# Substitutions in a nanobody against a bacterial valyl-tRNA synthetase arm domain

The nanobody covered a helical surface, rich in arginines and acidic residues, on a bacterial valyl-tRNA synthetase tRNA-binding arm domain-containing protein. All structures and binding outcomes were predicted by computer, not measured.

Target sequence: MPTGSPKQKVEELLGRRDAIKGEIKRAQAEYEKFSAQNLSVEVREAKADIARLQQRLQQIETALAKLKKYW

Starting nanobody: EVQLLESGGGLVQPGGSLRLSCAASGRPISSLIMAWFRQAPGKERELVSEIRRSGRIYYADSVKGRFTISRDNSKNTLYLQMNSLKPEDTAVYYCNADGLGPSPDDEYWGQGTLVTVSS

A model of the two together, with the target as the first chain:
Amino acid sequence: MPTGSPKQKVEELLGRRDAIKGEIKRAQAEYEKFSAQNLSVEVREAKADIARLQQRLQQIETALAKLKKYW
Amino acid sequence: EVQLLESGGGLVQPGGSLRLSCAASGRPISSLIMAWFRQAPGKERELVSEIRRSGRIYYADSVKGRFTISRDNSKNTLYLQMNSLKPEDTAVYYCNADGLGPSPDDEYWGQGTLVTVSS
Repeated sequence: MPTGSPKQKVEELLGRRDAIKGEIKRAQAEYEKFSAQNLSVEVREAKADIARLQQRLQQIETALAKLKKYW
Repeated sequence: EVQLLESGGGLVQPGGSLRLSCAASGRPISSLIMAWFRQAPGKERELVSEIRRSGRIYYADSVKGRFTISRDNSKNTLYLQMNSLKPEDTAVYYCNADGLGPSPDDEYWGQGTLVTVSS
């Protein structure tokens, strides 16, 4: 994990946040598609992905809040 | 912890092919979700292809039929075969690994390899 200035850390975290938001949207779309096709294994995998990504997103947003003065 | 090193990028003409490699260390890639992302100048990083531990594969619509993701677990290496390349495929390509844990630090990135498709 690179250790840069607080402003560099904010830029990295914003990029990671945006990437995770995109992954969540894709996983939600997969969840809907697989649910419509009754593909239960794929549905469970999509739900697990969403949960994991939401946990990571929350931690990133918490870290960003601690660095608010450098935004 | 996982380290990823991409290689195989370069300059290629439209219609050409390149094969990207990502050498992984620290953990077996068989225990990870492996992926390729790309980022063109001024654009957001986007998922190109992903291979899950089970072997289930995803491709972005823009690369379906042209790109093939694969892995060699014995060499701990991920590959992306890129055929029928177009100028819009120009980007820095990143190897990505997901360790499946709840921490954002259980996701790993390489430094990237540049692919330029130009006449």

Numbering is sequential along each chain, and both chains have an R52 and an R56. Initially, the binder's CDR2 loop met target R26, E42, E45 and D49, while CDR3 lay against target R16 and the helix from R52 to I60. Each variant was built on, and compared with, the best design so far.

## D98Q and L100E

In CDR3, binder D98 formed salt bridges with target R52 and R56, and binder L100 rested against target R52. Substituting glutamine and glutamate, respectively, reduced predicted binding. Q98 hydrogen-bonded to target E23, R52 and R56, E100 only grazed target R52, and the loop lost bonds to target R16 and Q59. A neutral amide may have compensated poorly for the charge pairs.

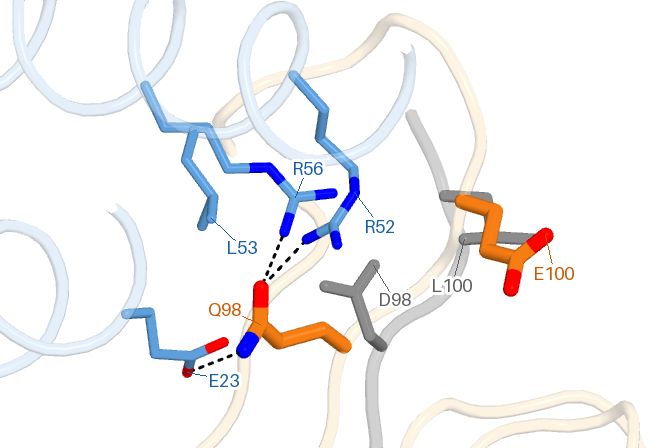
D98Q and L100E near target E23, R52 and R56, with old side chains gray, new ones orange and target residues blue. Only one of the repeated predictions is pictured each time, with dashes for its possible hydrogen bonds; the discussion ignores those that don't recur across predictions.

## E50Q and R52N

Amides replaced two CDR2 charges: E50, paired with target R26, and R52, paired with target E45 and D49. Predicted affinity decreased sharply. The nanobody could not be placed reliably, plausibly because neutral side chains cannot form those salt bridges.

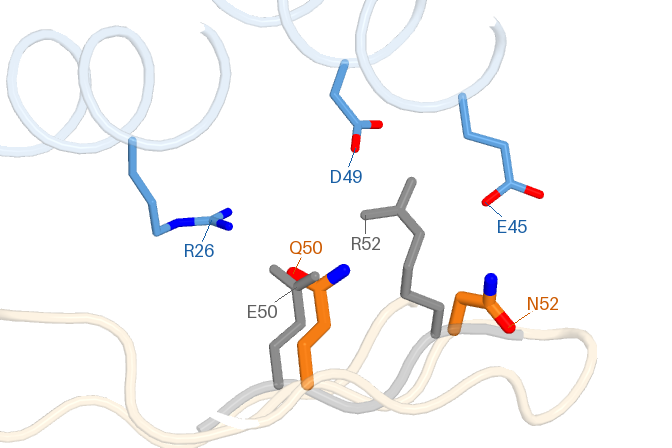
E50Q and R52N beside target R26, E45 and D49.

## L100D and P102T

Binder L100, against target R52, became aspartate. Binder P102, which touched target Q55 and bonded through its backbone to Q59, became threonine. Predicted binding was greatly reduced. No dependable complex emerged, perhaps reflecting the loss of nonpolar contact or of proline's rigidity.

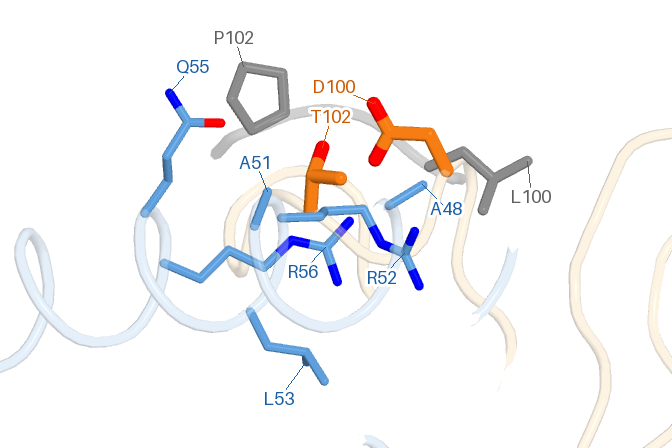
L100D and P102T overlaid on the earlier pose, near target R52, Q55 and R56.

## R52D and D98W

This variant reversed the charge of binder R52, the partner of target E45 and D49, and put tryptophan at D98, the partner of target R52 and R56. Predicted affinity was much lower, and the binding mode was uncertain. Aspartate facing an acidic patch and a bulky ring replacing a charge could each have contributed.

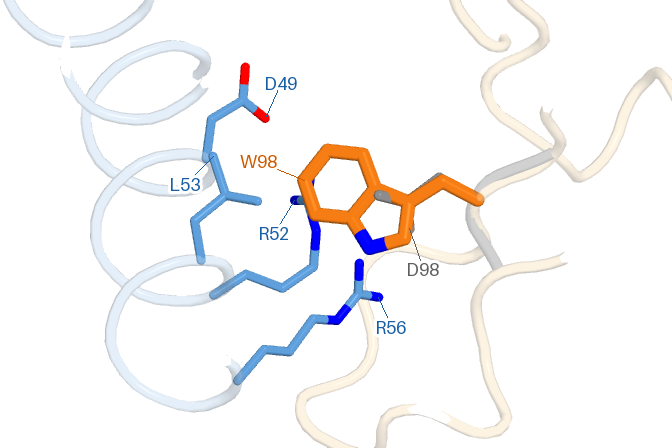
D98W overlaid on the earlier pose, near target D49, R52 and R56.

## L100G and D105E

Glycine removed the binder leucine lying on target R52, while D105, salt-bridged to target R16, was lengthened to glutamate. Predicted binding improved, and both substitutions were carried forward. G100 only brushed target R52 and R56, as E105 did target R16. However, framework F37 now met target A19, and framework E44 met target D18 despite their like charges. A less bulky CDR3 may have let the framework settle closer.

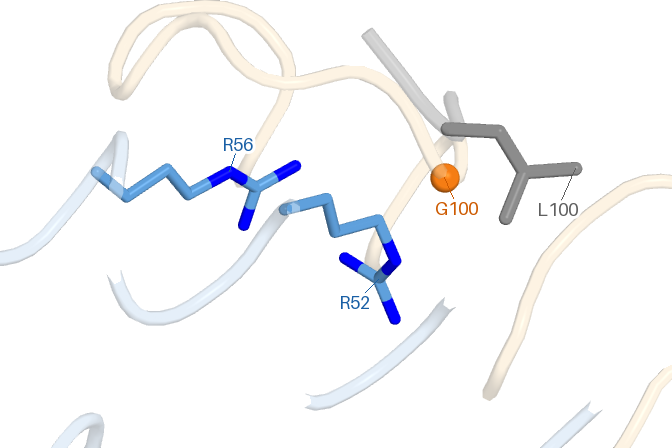
L100G beside target R52 and R56.

## I57T and D106Q

Binder I57 in CDR2 had no consistent target contact, and D106 in CDR3 made a backbone hydrogen bond to target R56. With threonine and glutamine there, predicted affinity increased, making this the best design so far. T57 remained unengaged and Q106 scarcely reached target R56. Framework R45 gained a backbone bond to target D18, while binder P104 lost contact with target I60. These contacts did not clearly explain the gain.

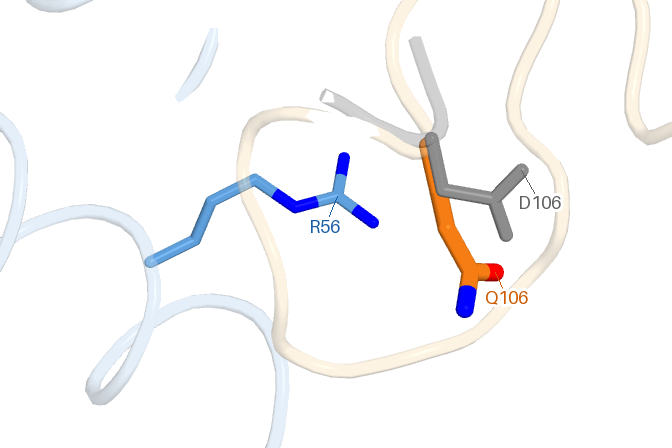
D106Q beside target R56.

## G99S and P104I

In CDR3, G99, which lacked a steady partner, became serine, and P104, resting on target Q59, became isoleucine. The pair was predicted to improve binding and was retained. S99 found no lasting contact, but I104 packed against target R56, Q59 and I60 and made backbone bonds to R16 and Q59. Isoleucine offers a branched nonpolar surface and the backbone NH that proline lacks, a plausible benefit, although it was not tested alone.

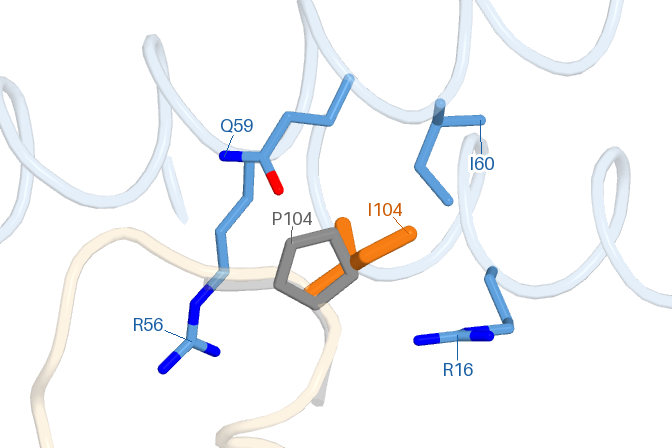
P104I among target R16, R56, Q59 and I60.

## I33D and Y58E

Acidic residues replaced CDR1 I33, which grazed target R52, and CDR2 Y58, which lay against target R26. Predicted binding was strongly reduced. D33 made no stable contact, E58 sat near target E30, and binder R52 lost its salt bridge to target E45. Repulsion and lost aromatic packing were likely contributors.

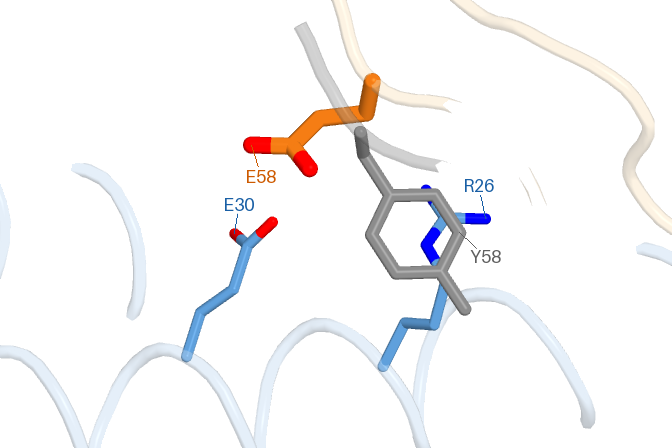
Y58E near target R26 and E30.

## G100R and E107D

Binder G100, in light contact with target R52 and R56, became arginine, and binder E107, salt-bridged to target R16 and R56, was shortened to aspartate. Predicted affinity was lower. R100 leaned on target R52, which binder P102 no longer did. D107 kept the bridge to target R16 but only packed against R56, suggesting that it was too short to pair with both.

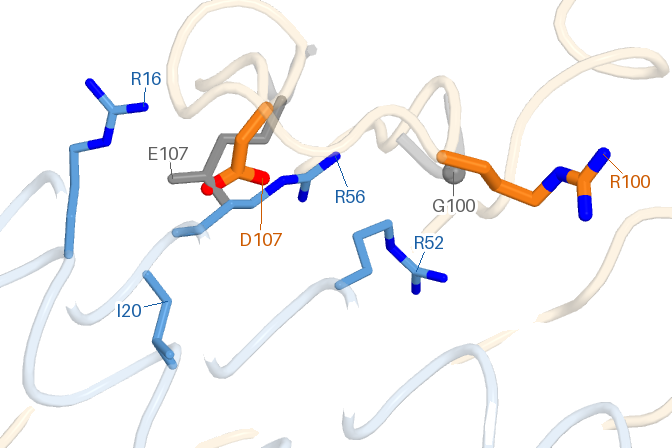
G100R and E107D near target R16, R52 and R56.

## P102I and I104P

Binder P102, against target R52 and Q55, became isoleucine, while I104, contacting target R16, R56, Q59 and I60, reverted to proline. The exchange was predicted to impair binding. I102 preserved its predecessor's contacts. P104 kept the packing but lost the backbone bonds to target R16 and Q59, which may account for the decline.

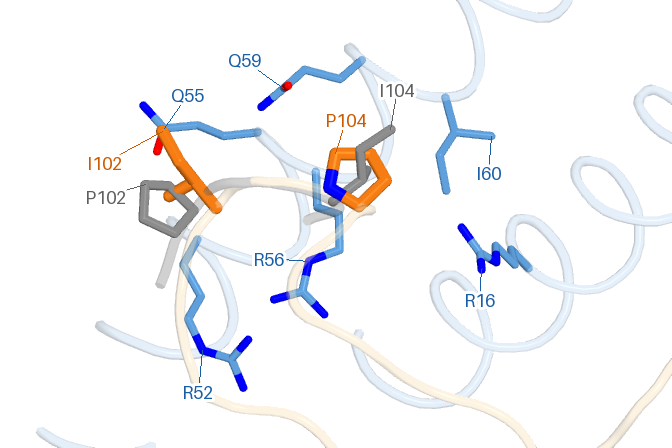
P102I and I104P along target R16, R52, Q55, R56, Q59 and I60.

## G100R and I104P

Arginine again replaced binder G100, at the edge of target R52 and R56, now with proline replacing I104 at the site around target Q59. Predicted affinity decreased greatly. R100 made only glancing contacts, P104 had no persistent ones, and binder P102 came off target R52. Together the substitutions appeared to unseat this part of CDR3.

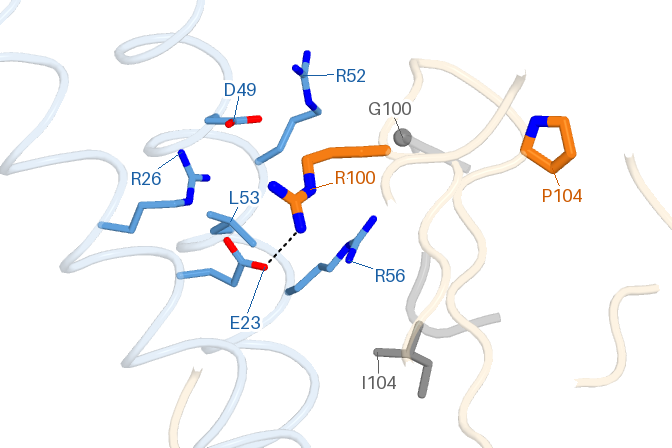
G100R and I104P with the old binder overlaid on the new pose, near target E23, R26, D49, R52 and R56.

## A35L and G101K

CDR1 A35, just reaching target E23, became leucine, and CDR3 G101, backbone-bonded to target R56, became lysine. Predicted binding was reduced. L35 packed against target E23 and K101 kept the backbone bond, but binder D98 now lay near target E23. That repulsion, or a lysine beside target arginines, may have outweighed the added packing.

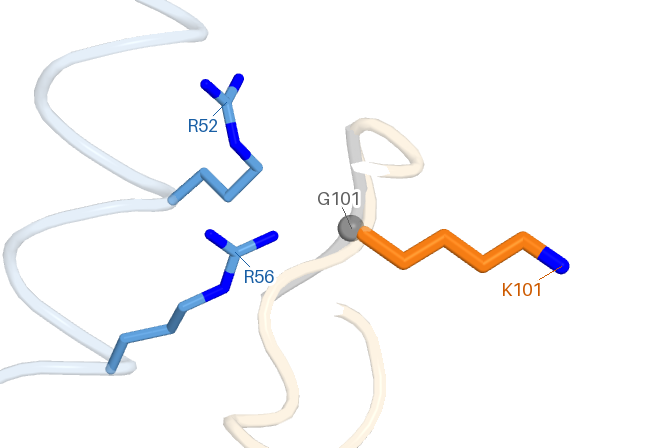
G101K beside target R52 and R56.

## E50Y and I104G

Tyrosine replaced binder E50, which paired with target R26 close to E23, and glycine removed the I104 side chain from target R56, Q59 and I60. Predicted affinity was far lower. No reliable arrangement was found, possibly because a salt bridge and a nonpolar anchor disappeared together.

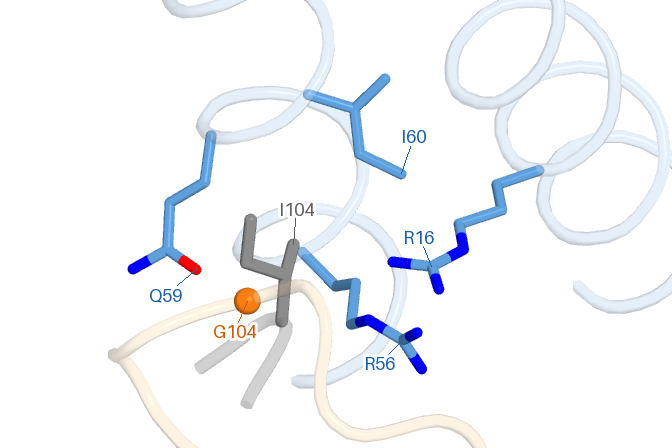
I104G among target R16, R56, Q59 and I60.

## G100P and G101T

Binder G100 skimmed target R52 and R56, and binder G101 bonded to target R56 through its backbone. Proline and threonine in their place were predicted to impair binding severely. P100 rested on target R52 and T101 retained the bond, but binder P102 left target R52, and binder I104 lost its bond to target R16 and its packing on Q59. The loop may need backbone shapes that glycine adopts more easily.

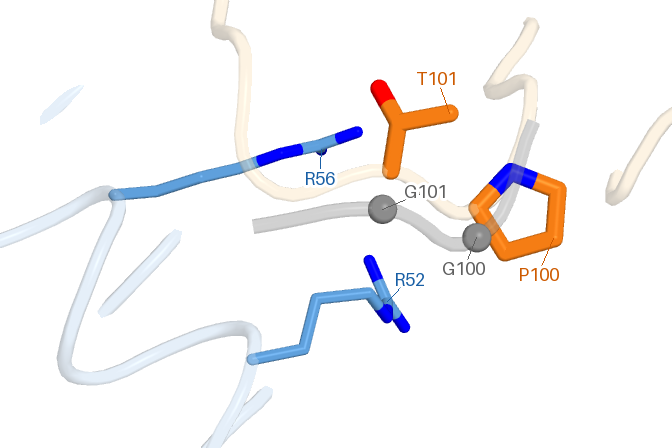
G100P and G101T beside target R52 and R56.

## R56K and G101N

Binder R56 in CDR2, which bridged target E30 and E45 and lay on F34, became lysine. Binder G101, bonded to target R56, became asparagine. Predicted binding was much reduced, and the complex could not be modelled with confidence. Lysine keeps the charge but lacks arginine's flat, multiply bonding head; this or the loss of glycine could have been responsible.

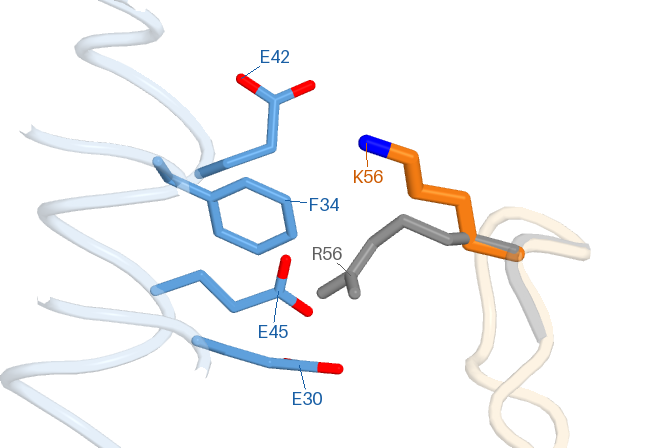
R56K overlaid on the earlier pose, near target E30, F34, E42 and E45.

## E50R and Y58S

Binder E50 and Y58 both engaged target R26, the first through a salt bridge and the second through packing. With arginine and serine there, predicted affinity decreased steeply. R50 paired with target D49 but approached target R52, S58 had no steady contact, and the framework left target D18 and A19. New salt bridges to target E42 and K33 suggested a shifted, less favorable orientation.

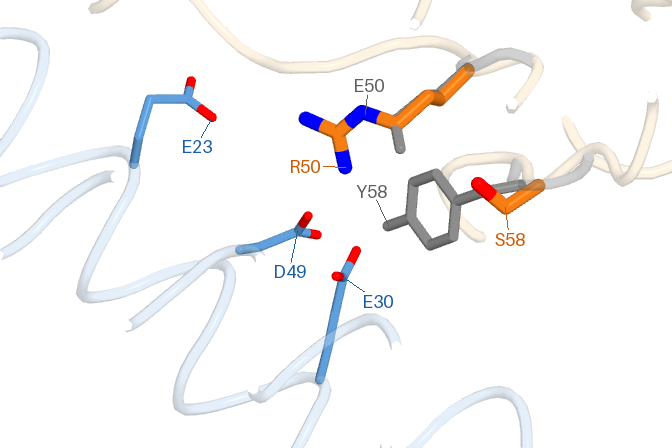
E50R and Y58S with the old binder overlaid on the new pose, near target E23, E30 and D49.

## The design with I57T, G99S, L100G, P104I, D105E and D106Q

The best design overall arose from the G99S and P104I variant. Its interface was confidently modelled, and its predicted affinity was much higher than that of the starting nanobody.

Final sequence: EVQLLESGGGLVQPGGSLRLSCAASGRPISSLIMAWFRQAPGKERELVSEIRRSGRTYYADSVKGRFTISRDNSKNTLYLQMNSLKPEDTAVYYCNADSGGPSIEQEYWGQGTLVTVSS

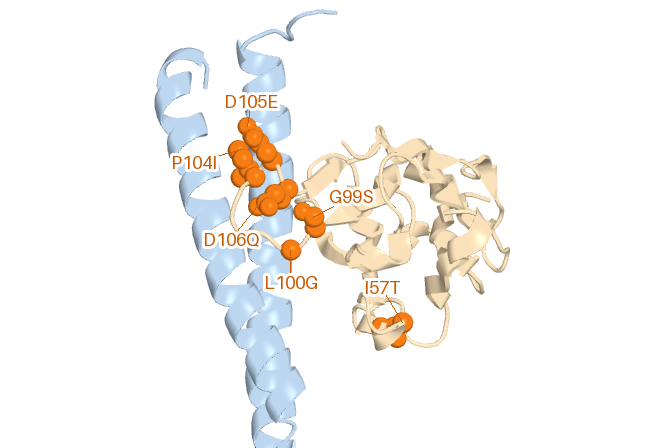
The final complex, with the target pale blue, the binder pale orange and side chains that differ from the start as orange spheres.

Because substitutions came in pairs, preferences at single positions remain inferences. The predictions favored matched charges: binder E50 against target R26, binder R52 and R56 against target E30, E45 and D49, and binder D98 and E107 against target R16, R52 and R56. They also favored aromatic packing, with binder Y58 on target R26 and framework F37 and W109 around target A19.

In CDR3, the favored arrangement had glycines at 100 and 101, proline at 102, and a nonpolar isoleucine at 104 with its backbone free to hydrogen-bond. The predictions argued against neutralizing or reversing the CDR2 charges, replacing binder D98, placing an acid near target E30, and enlarging or stiffening the glycine pair.